The binder covers a patch of a minor tail protein from Caudoviricetes, the tailed phages, made up of one face of a short helix, the loop and strand that follow it, and a second loop nearby. The helix presents acidic and hydrophobic side chains, and each loop carries an arginine. Against this surface lies the β-sheet of a 92-residue minibinder. All structures and binding effects described here are computed predictions, not measurements.

Target sequence: MPTFRKVEIVDARKFEDSNGDDLVFWVLSNGGRATHVQDDFGQRIRVYEHRTSNTSTPAFPGDWIEHRQDGSFEVTRQQVIDTYEEV

Starting binder sequence: LEEITVLVALDRLPDGRIVIVVAIRRDGKVSVSDVVHSSDVDEILAAVKELLKDLDAEEAIARAERVLREAERLGVEIDGVRIKVTFRQRPR

Predicted complex (target, then binder):
Amino acid sequence: MPTFRKVEIVDARKFEDSNGDDLVFWVLSNGGRATHVQDDFGQRIRVYEHRTSNTSTPAFPGDWIEHRQDGSFEVTRQQVIDTYEEV
Amino acid sequence: LEEITVLVALDRLPDGRIVIVVAIRRDGKVSVSDVVHSSDVDEILAAVKELLKDLDAEEAIARAERVLREAERLGVEIDGVRIKVTFRQRPR
Repeated sequence: MPTFRKVEIVDARKFEDSNGDDLVFWVLSNGGRATHVQDDFGQRIRVYEHRTSNTSTPAFPGDWIEHRQDGSFEVTRQQVIDTYEEV
Repeated sequence: LEEITVLVALDRLPDGRIVIVVAIRRDGKVSVSDVVHSSDVDEILAAVKELLKDLDAEEAIARAERVLREAERLGVEIDGVRIKVTFRQRPR
């Protein structure tokens, strides 16, 4: 009875206090869609899983934006990233 | 000379309008501006030109126009367009 391990390698970048526009640039450059929102209460990046998605997921400083091999983007918490192996 | 990278992104909203995003990298910093527009190529080009008016971004504008006019000629919807140009200009 066969069992398998499936491995995916992703490009993930941490959202920090000063790099929000850099991350939006990166997402757009890879065919994705994101917006950087700054207001009196702080900042966030609205990340769309696909450029055609109707809804977004907010990333806050300390979160990561993950570019998956299928071309999609995901907001990933540090705690999940800590389970990844760096390559 | 200052090295500048311009990215023009055009995406279609579900209601058929176009979101135009212009991102500019200069001096290690990125700024992002966006505006929502119709699918009218002339209006889209005018918006791109306005967002880039203070830069020597003629190549980026020319590429945007070429892509948009070809899509119009072929009857292809404007969606998912990404134009990225790096150039040098005198610092202000």

Each variant is compared with the baseline, the best design up to that point, which is initially the starting binder. Substitutions are always in the binder, and target residues are identified as such.

Ala9Leu and Ala23Leu enlarge two small strand residues. Ala9 grazes target Leu28, and Ala23 rests against target Phe25. The modelled interface deteriorates sharply, and the binder can no longer be placed with confidence. The leucines may crowd the space between sheet and helix, though their separate effects are unknown.

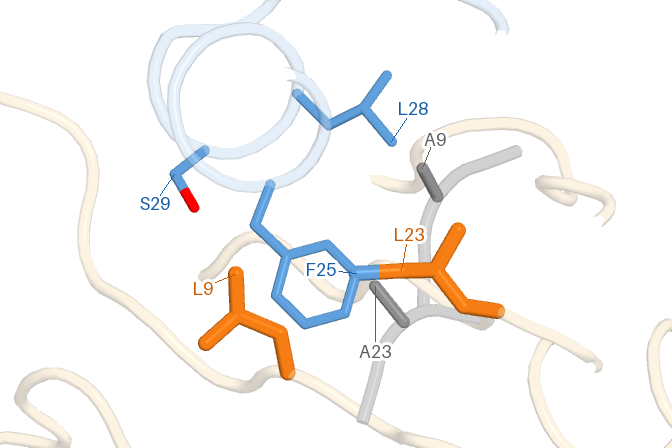
Ala23Leu and Ala9Leu beside target Phe25, Leu28 and Ser29, with old side chains in gray, new ones in orange and target residues in blue. Only one of the repeated predictions is pictured each time, with dashes for its possible hydrogen bonds; a bond that most other predictions lack is treated as absent in the text.

Ile20Leu changes a strand residue with no lasting target contact, while Ser31Thr changes one that only brushes target Asp21. The modelled interface is essentially unchanged, and the baseline stays. Both new residues behave like the old ones, as might be expected of conservative, peripheral changes. Elsewhere, binder Asp11 gains contact with target Arg33, and binder Leu7 loses contact with target Ser29.

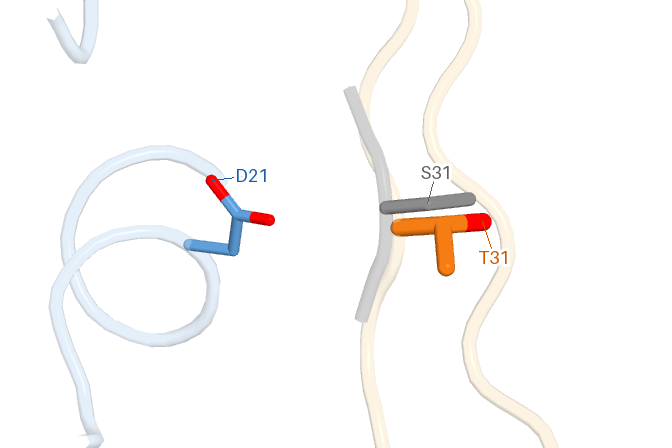
Ser31Thr next to target Asp21.

The next variant pairs Leu55Ile, in a loop that does not engage the target, with Arg82Val. From its strand, Arg82 lies against target Gly31 and hydrogen-bonds to the backbone of target Leu28 and Gly32. The modelled interface deteriorates, leaving no reliable pose. Arginine can donate hydrogen bonds to carbonyls exposed at the end of a helix, and valine's inability to do so is a plausible cause.

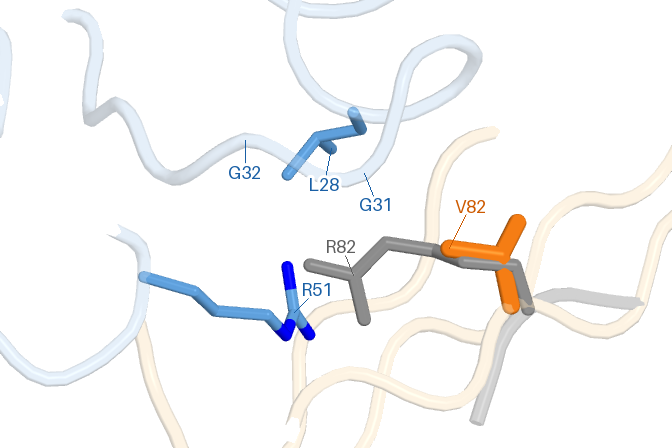
Arg82Val with target Leu28, Gly31, Gly32 and Arg51.

Ala23Val and Val32Leu both add carbon opposite the target helix, where Ala23 meets target Phe25 and Val32 meets target Asp21 and Val24. A large deterioration of the modelled interface follows, with no dependable placement. Hydrophobic character is preserved, so size or shape is the likelier difficulty.

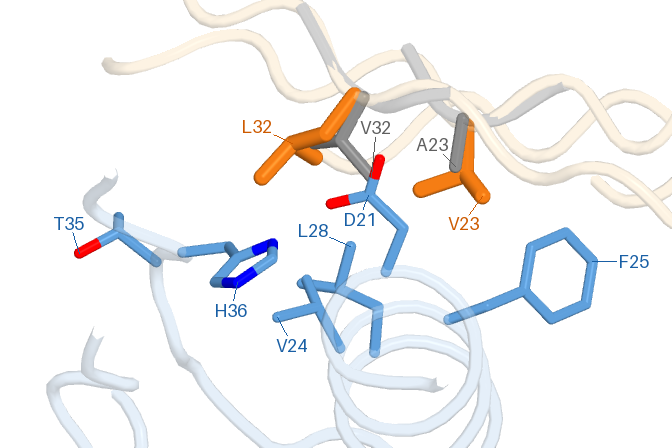
Ala23Val and Val32Leu laid onto the baseline pose, near target Asp21, Val24, Phe25 and Leu28.

In a binder loop, Asp79Ala replaces a salt-bridge partner of target Arg51, and Gly80Ile replaces a glycine that skims the same arginine. The modelled interface deteriorates, and the pose becomes uncertain. Alanine cannot pair with a charge, and isoleucine restricts a backbone that glycine leaves free, so either could contribute.

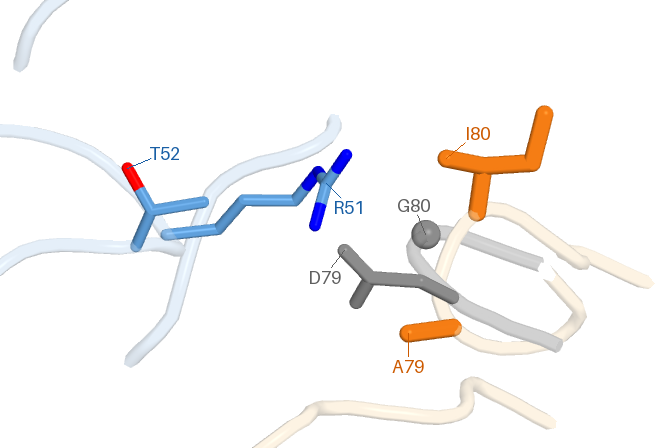
Asp79Ala and Gly80Ile laid onto the baseline pose, beside target Arg51 and Thr52.

Leu13Val shortens a strand residue in marginal contact with target Arg33, and Val35Glu puts an acid at a loop position with no steady partner. The modelled interface improves greatly, and this variant becomes the baseline. Glu35 forms a salt bridge with target Arg33 and a hydrogen bond with target Thr35, while the backbone of binder Val32 gains a hydrogen bond to target Asp21. Val13 remains marginal, so the new charge pair is the likelier explanation, although it is not tested alone.

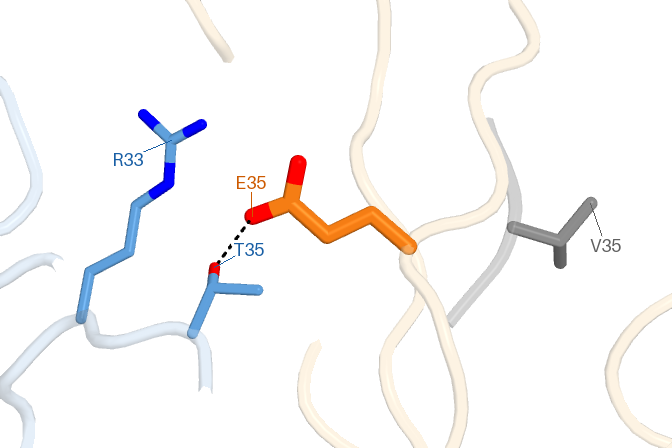
Val35Glu with target Arg33 and Thr35.

Asp79Tyr, Gly80Trp and Arg82Tyr introduce aromatic rings together. Asp79 pairs with target Arg51, Gly80 lightly touches it, and Arg82 bonds to the target backbone at Leu28 and Gly32. Here the modelled interface deteriorates severely, and no trustworthy pose emerges. Lost polar contacts and added bulk are both possible causes.

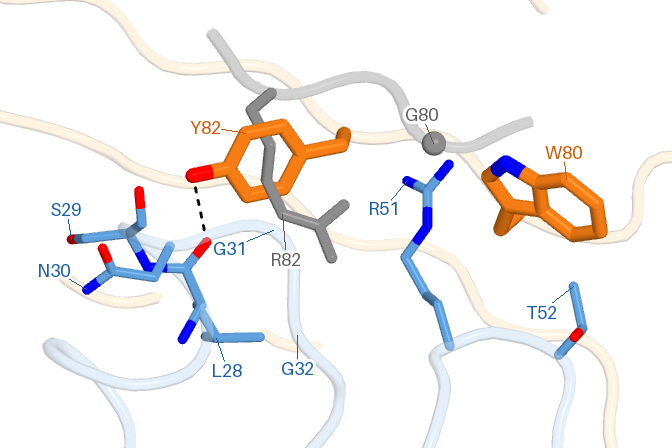
Arg82Tyr and Gly80Trp near target Leu28, Gly31, Gly32 and Arg51.

Another variant combines Val30Lys, Val32His and Arg82His. Val30 sits against target Asp21, Asp22 and Phe25, Val32 against target Asp21 and Val24, and Arg82 at the far end of the target helix. The modelled interface deteriorates greatly, with the binder's position unresolved. Lysine might seem suited to the nearby acids, but the compact valines probably offer a fit that larger polar groups cannot, and histidine lacks arginine's reach.

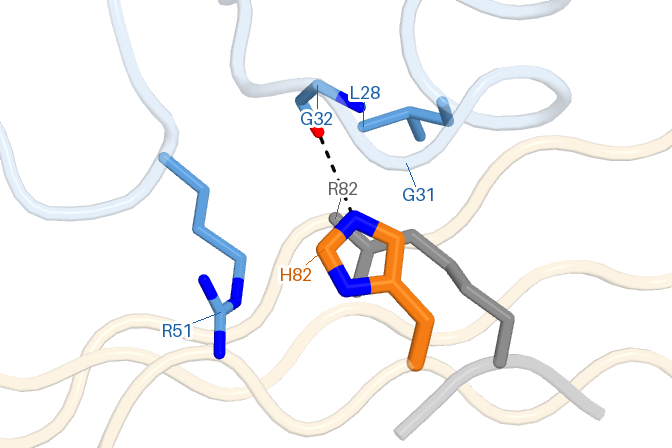
Arg82His with target Leu28, Gly31, Gly32 and Arg51.

Val13Gly removes a side chain that just reaches target Arg33, while Arg25Tyr replaces a strand residue lying against target Phe25. The result is a steep deterioration of the modelled interface, without a pose reliable enough to explain it. Glycine may loosen its strand, and a rigid ring may fit less well than arginine's flexible chain.

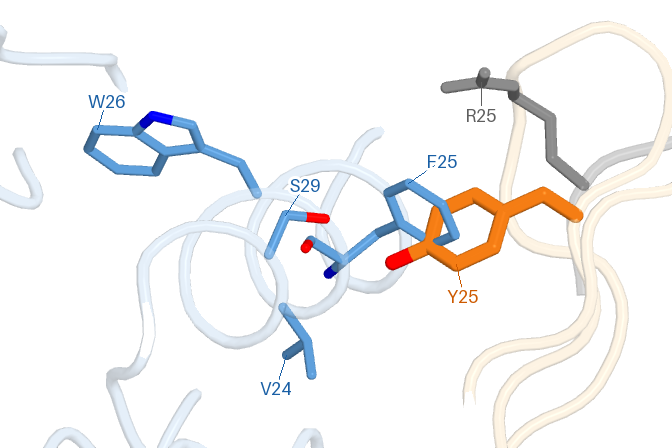
Arg25Tyr laid onto the baseline pose, near target Val24, Phe25, Trp26 and Ser29.

Ala9Glu and Val30Lys place charges where Ala9 grazes target Leu28 and Val30 covers target Asp21, Asp22 and Phe25. The modelled interface deteriorates heavily, and no definite placement is found. A likely cost is stripping water from charged groups beside the hydrophobic face of the helix.

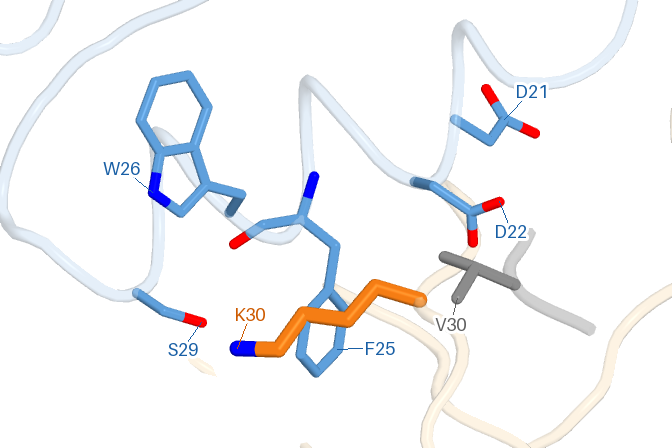
Val30Lys laid onto the baseline pose, near target Asp21, Asp22 and Phe25.

Ala23Leu is now paired with Gly80Trp, enlarging the alanine against target Phe25 and the glycine at the edge of target Arg51. The modelled interface deteriorates, although a pose is retained. Leu23 touches target Val24, Phe25 and Leu28, Trp80 leans on target Arg51, and the backbone bond from binder Val32 to target Asp21 disappears. The larger side chains may make their new contacts at the expense of the sheet's overall fit.

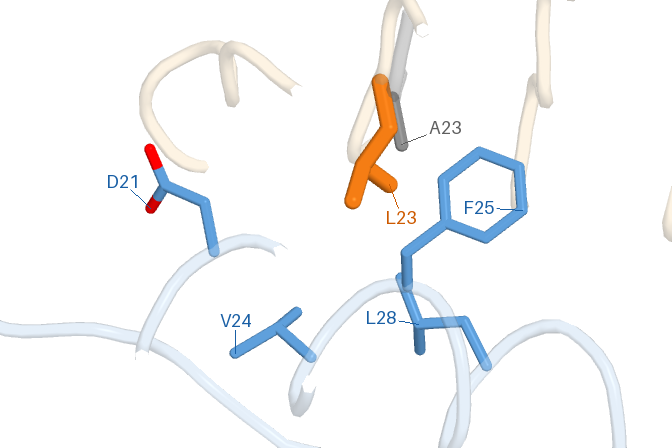
Ala23Leu among target Asp21, Val24, Phe25 and Leu28.

Val13Leu restores the starting residue at the fringe of target Arg33, and Lys84Glu reverses the charge of a strand residue resting on target Phe25. The modelled interface holds about level, so neither is kept. Glu84 still meets target Phe25 and adds a hydrogen bond to target Ser29, while binder Arg82 settles against target Leu28. Leu13 stays marginal, and its uneventful return supports the inference that Glu35 drives the earlier gain.

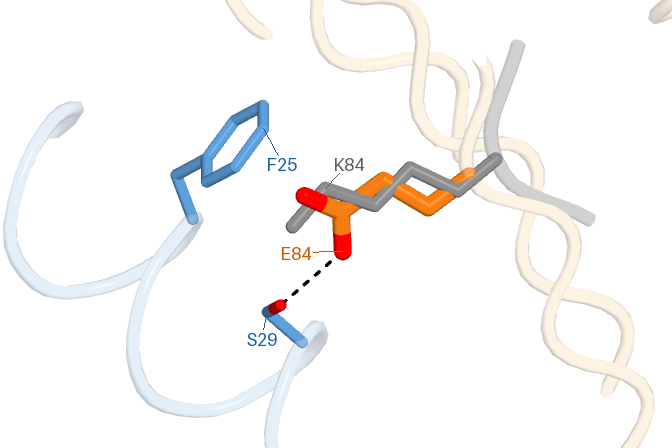
Lys84Glu with target Phe25 and Ser29.

Ala9Tyr, Val21Trp and Val32Glu alter three strands at once. Ala9 and Val21 make only glancing contact with target Leu28 in this baseline, and Val32 adjoins target Asp21 and Val24. The modelled interface deteriorates drastically and has no well-defined pose. The large rings may hold the sheet off the helix, and Glu32 may be repelled by target Asp21.

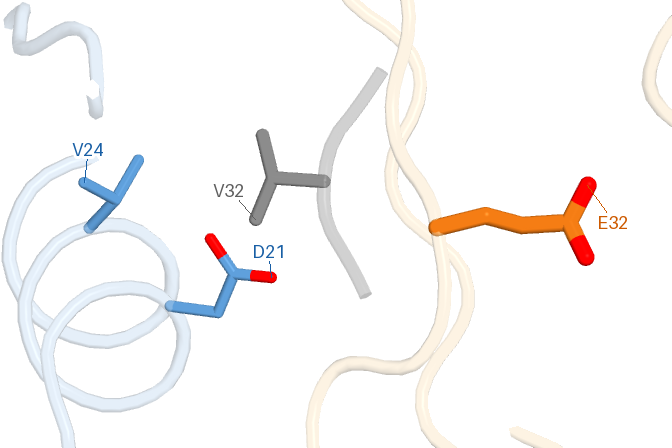
Val32Glu laid onto the baseline pose, beside target Asp21 and Val24.

Arg25Tyr and Arg82Leu replace the arginine on target Phe25 and the arginine bonded to the backbone of target Leu28 and Gly32. Deterioration of the modelled interface is large, and the binder's placement is uncertain. Leucine's side chain cannot supply those hydrogen bonds, but Tyr25 also appears in another poorly ranked variant, so the loss cannot be assigned to either.

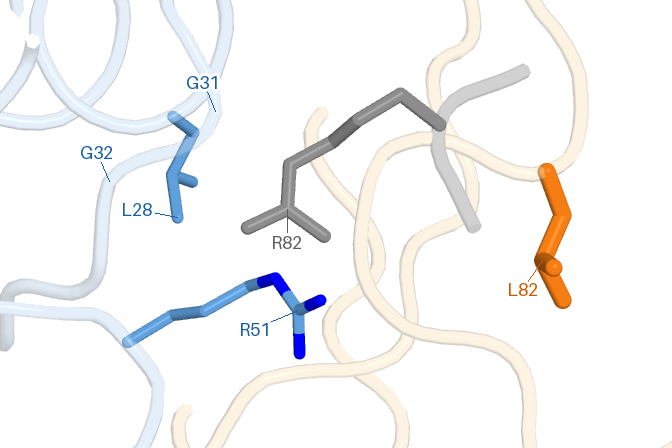
Arg82Leu laid onto the baseline pose, with target Leu28, Gly31, Gly32 and Arg51.

Val32Asn makes the residue against target Asp21 and Val24 polar, and Gly80Trp enlarges the one skimming target Arg51. The modelled interface deteriorates sharply. Yet Asn32 hydrogen-bonds to target Asp21 and still touches target Val24, Trp80 meets target Gly31 and Arg51, and the backbone of binder Asp79 gains a bond to that arginine. These contacts do not explain the result. Burying an amide or straining the loop could carry a hidden cost.

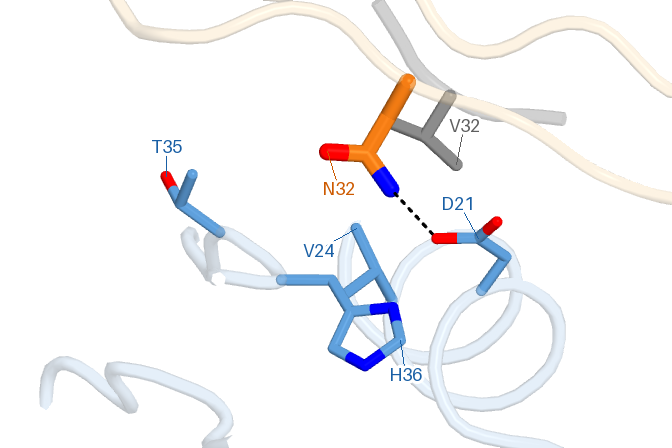
Val32Asn with target Asp21, Val24, Thr35 and His36.

Asp79Thr and Lys84Leu remove two charges, the acid paired with target Arg51 and the lysine lying on target Phe25. The modelled interface improves, and both pass into the baseline. Thr79 hydrogen-bonds to target Arg51, while Leu84 only brushes target Phe25. Binder Glu35 now rests against target Thr35, and binder Val32 loses its backbone bond to target Asp21. The contacts offer no clear reason for the gain, but they suggest that a neutral polar group can serve at position 79.

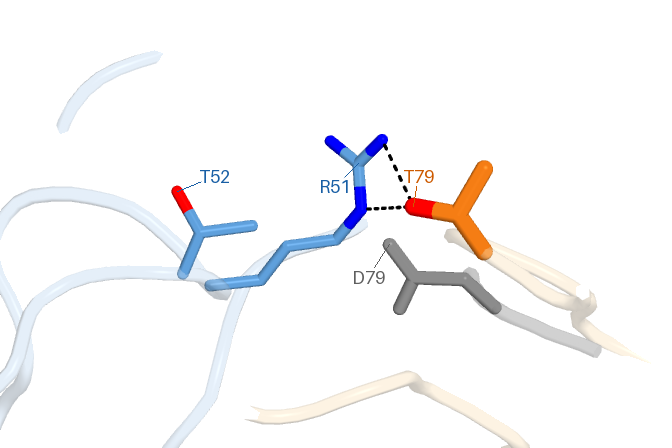
Asp79Thr beside target Arg51 and Thr52.

Arg12Gln, Val21Gln and Thr79Asp are made together. Arg12 has no persistent target contact, Val21 lies against target Leu28, and Thr79 hydrogen-bonds to target Arg51. With these substitutions the modelled interface improves, and all three are carried forward. Gln21 keeps the contact with target Leu28 and reaches the backbone of target Ala34 with a hydrogen bond. Asp79 regains its salt bridge, and Gln12 lightly touches target Thr52. Gln21 plausibly helps by combining a nonpolar stem with a polar tip, though its share cannot be separated from the others.

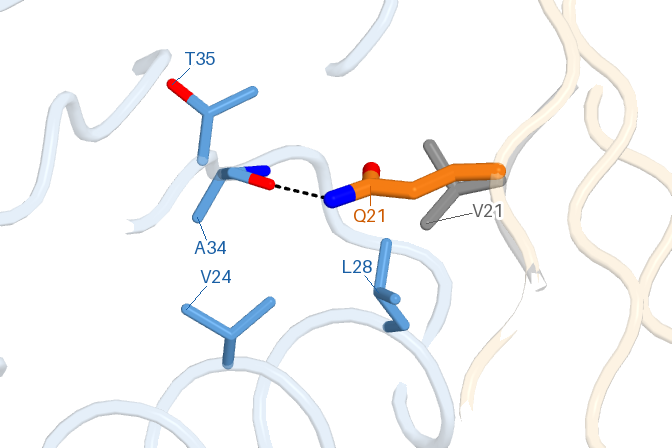
Val21Gln with target Val24, Leu28, Ala34 and Thr35.

Leu7Tyr replaces a strand residue nestled against target Phe25, Leu28 and Ser29, and Ala23Arg replaces the alanine on target Phe25. The modelled interface deteriorates greatly, no credible pose remains, and the baseline stands. Both substitutions bring bulk and polarity to a close hydrophobic contact that probably has little room for either.

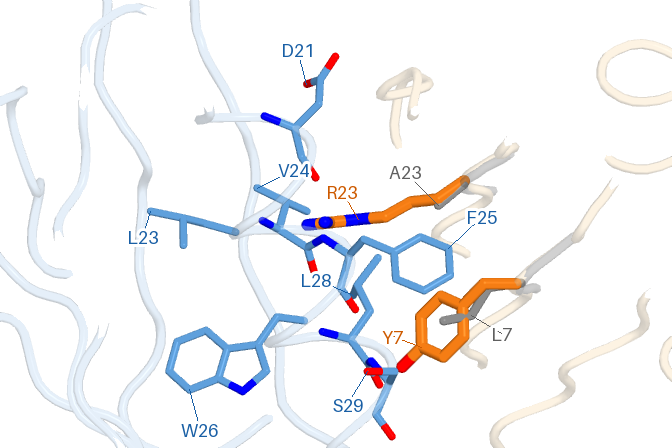
Leu7Tyr and Ala23Arg laid onto the baseline pose, near target Val24, Phe25, Leu28 and Ser29.

The best design of the series differs from the start by Arg12Gln, Leu13Val, Val21Gln, Val35Glu and Lys84Leu. Its modelled interface is greatly improved over the starting one and is predicted with confidence. In it, binder Asp11 also forms a salt bridge with target Arg51, and binder Pro14 rests on target Thr52.

Final binder sequence: LEEITVLVALDQVPDGRIVIQVAIRRDGKVSVSDEVHSSDVDEILAAVKELLKDLDAEEAIARAERVLREAERLGVEIDGVRILVTFRQRPR

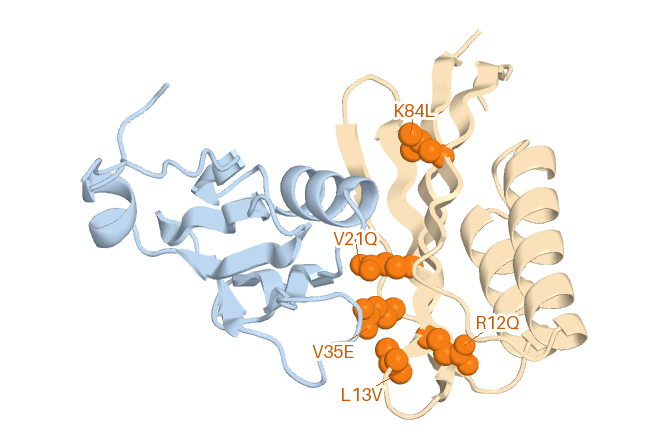
The whole final complex, with the target in pale blue, the binder in pale orange and the side chains that differ from the start as orange spheres.

The predictions favor a binder that meets the target helix, particularly its Val24, Phe25 and Leu28, with a low, mostly nonpolar surface. On the binder this means leucine at 7, alanine at 9 and 23, and valine at 30 and 32, with Arg25 alongside. Around that center they favor polar side chains with specific partners: Arg82 for the backbone of target Leu28 and Gly32, Gln21 for the backbone of target Ala34, Glu35 for target Arg33, and Asp11 and Asp79 for target Arg51. Threonine also appears acceptable at binder position 79, and positions 13, 20, 31 and 84 allow some variation.

The predictions disfavor added bulk or charge at binder positions 7, 9, 23, 30 and 32, a polar side chain at 32, large residues in place of Gly80, and replacement of Arg25 or Arg82. Because every variant combines substitutions, these preferences are firmest where they recur with different partners, as they do for a small residue at 23, valine at 32, glycine at 80 and arginine at 82.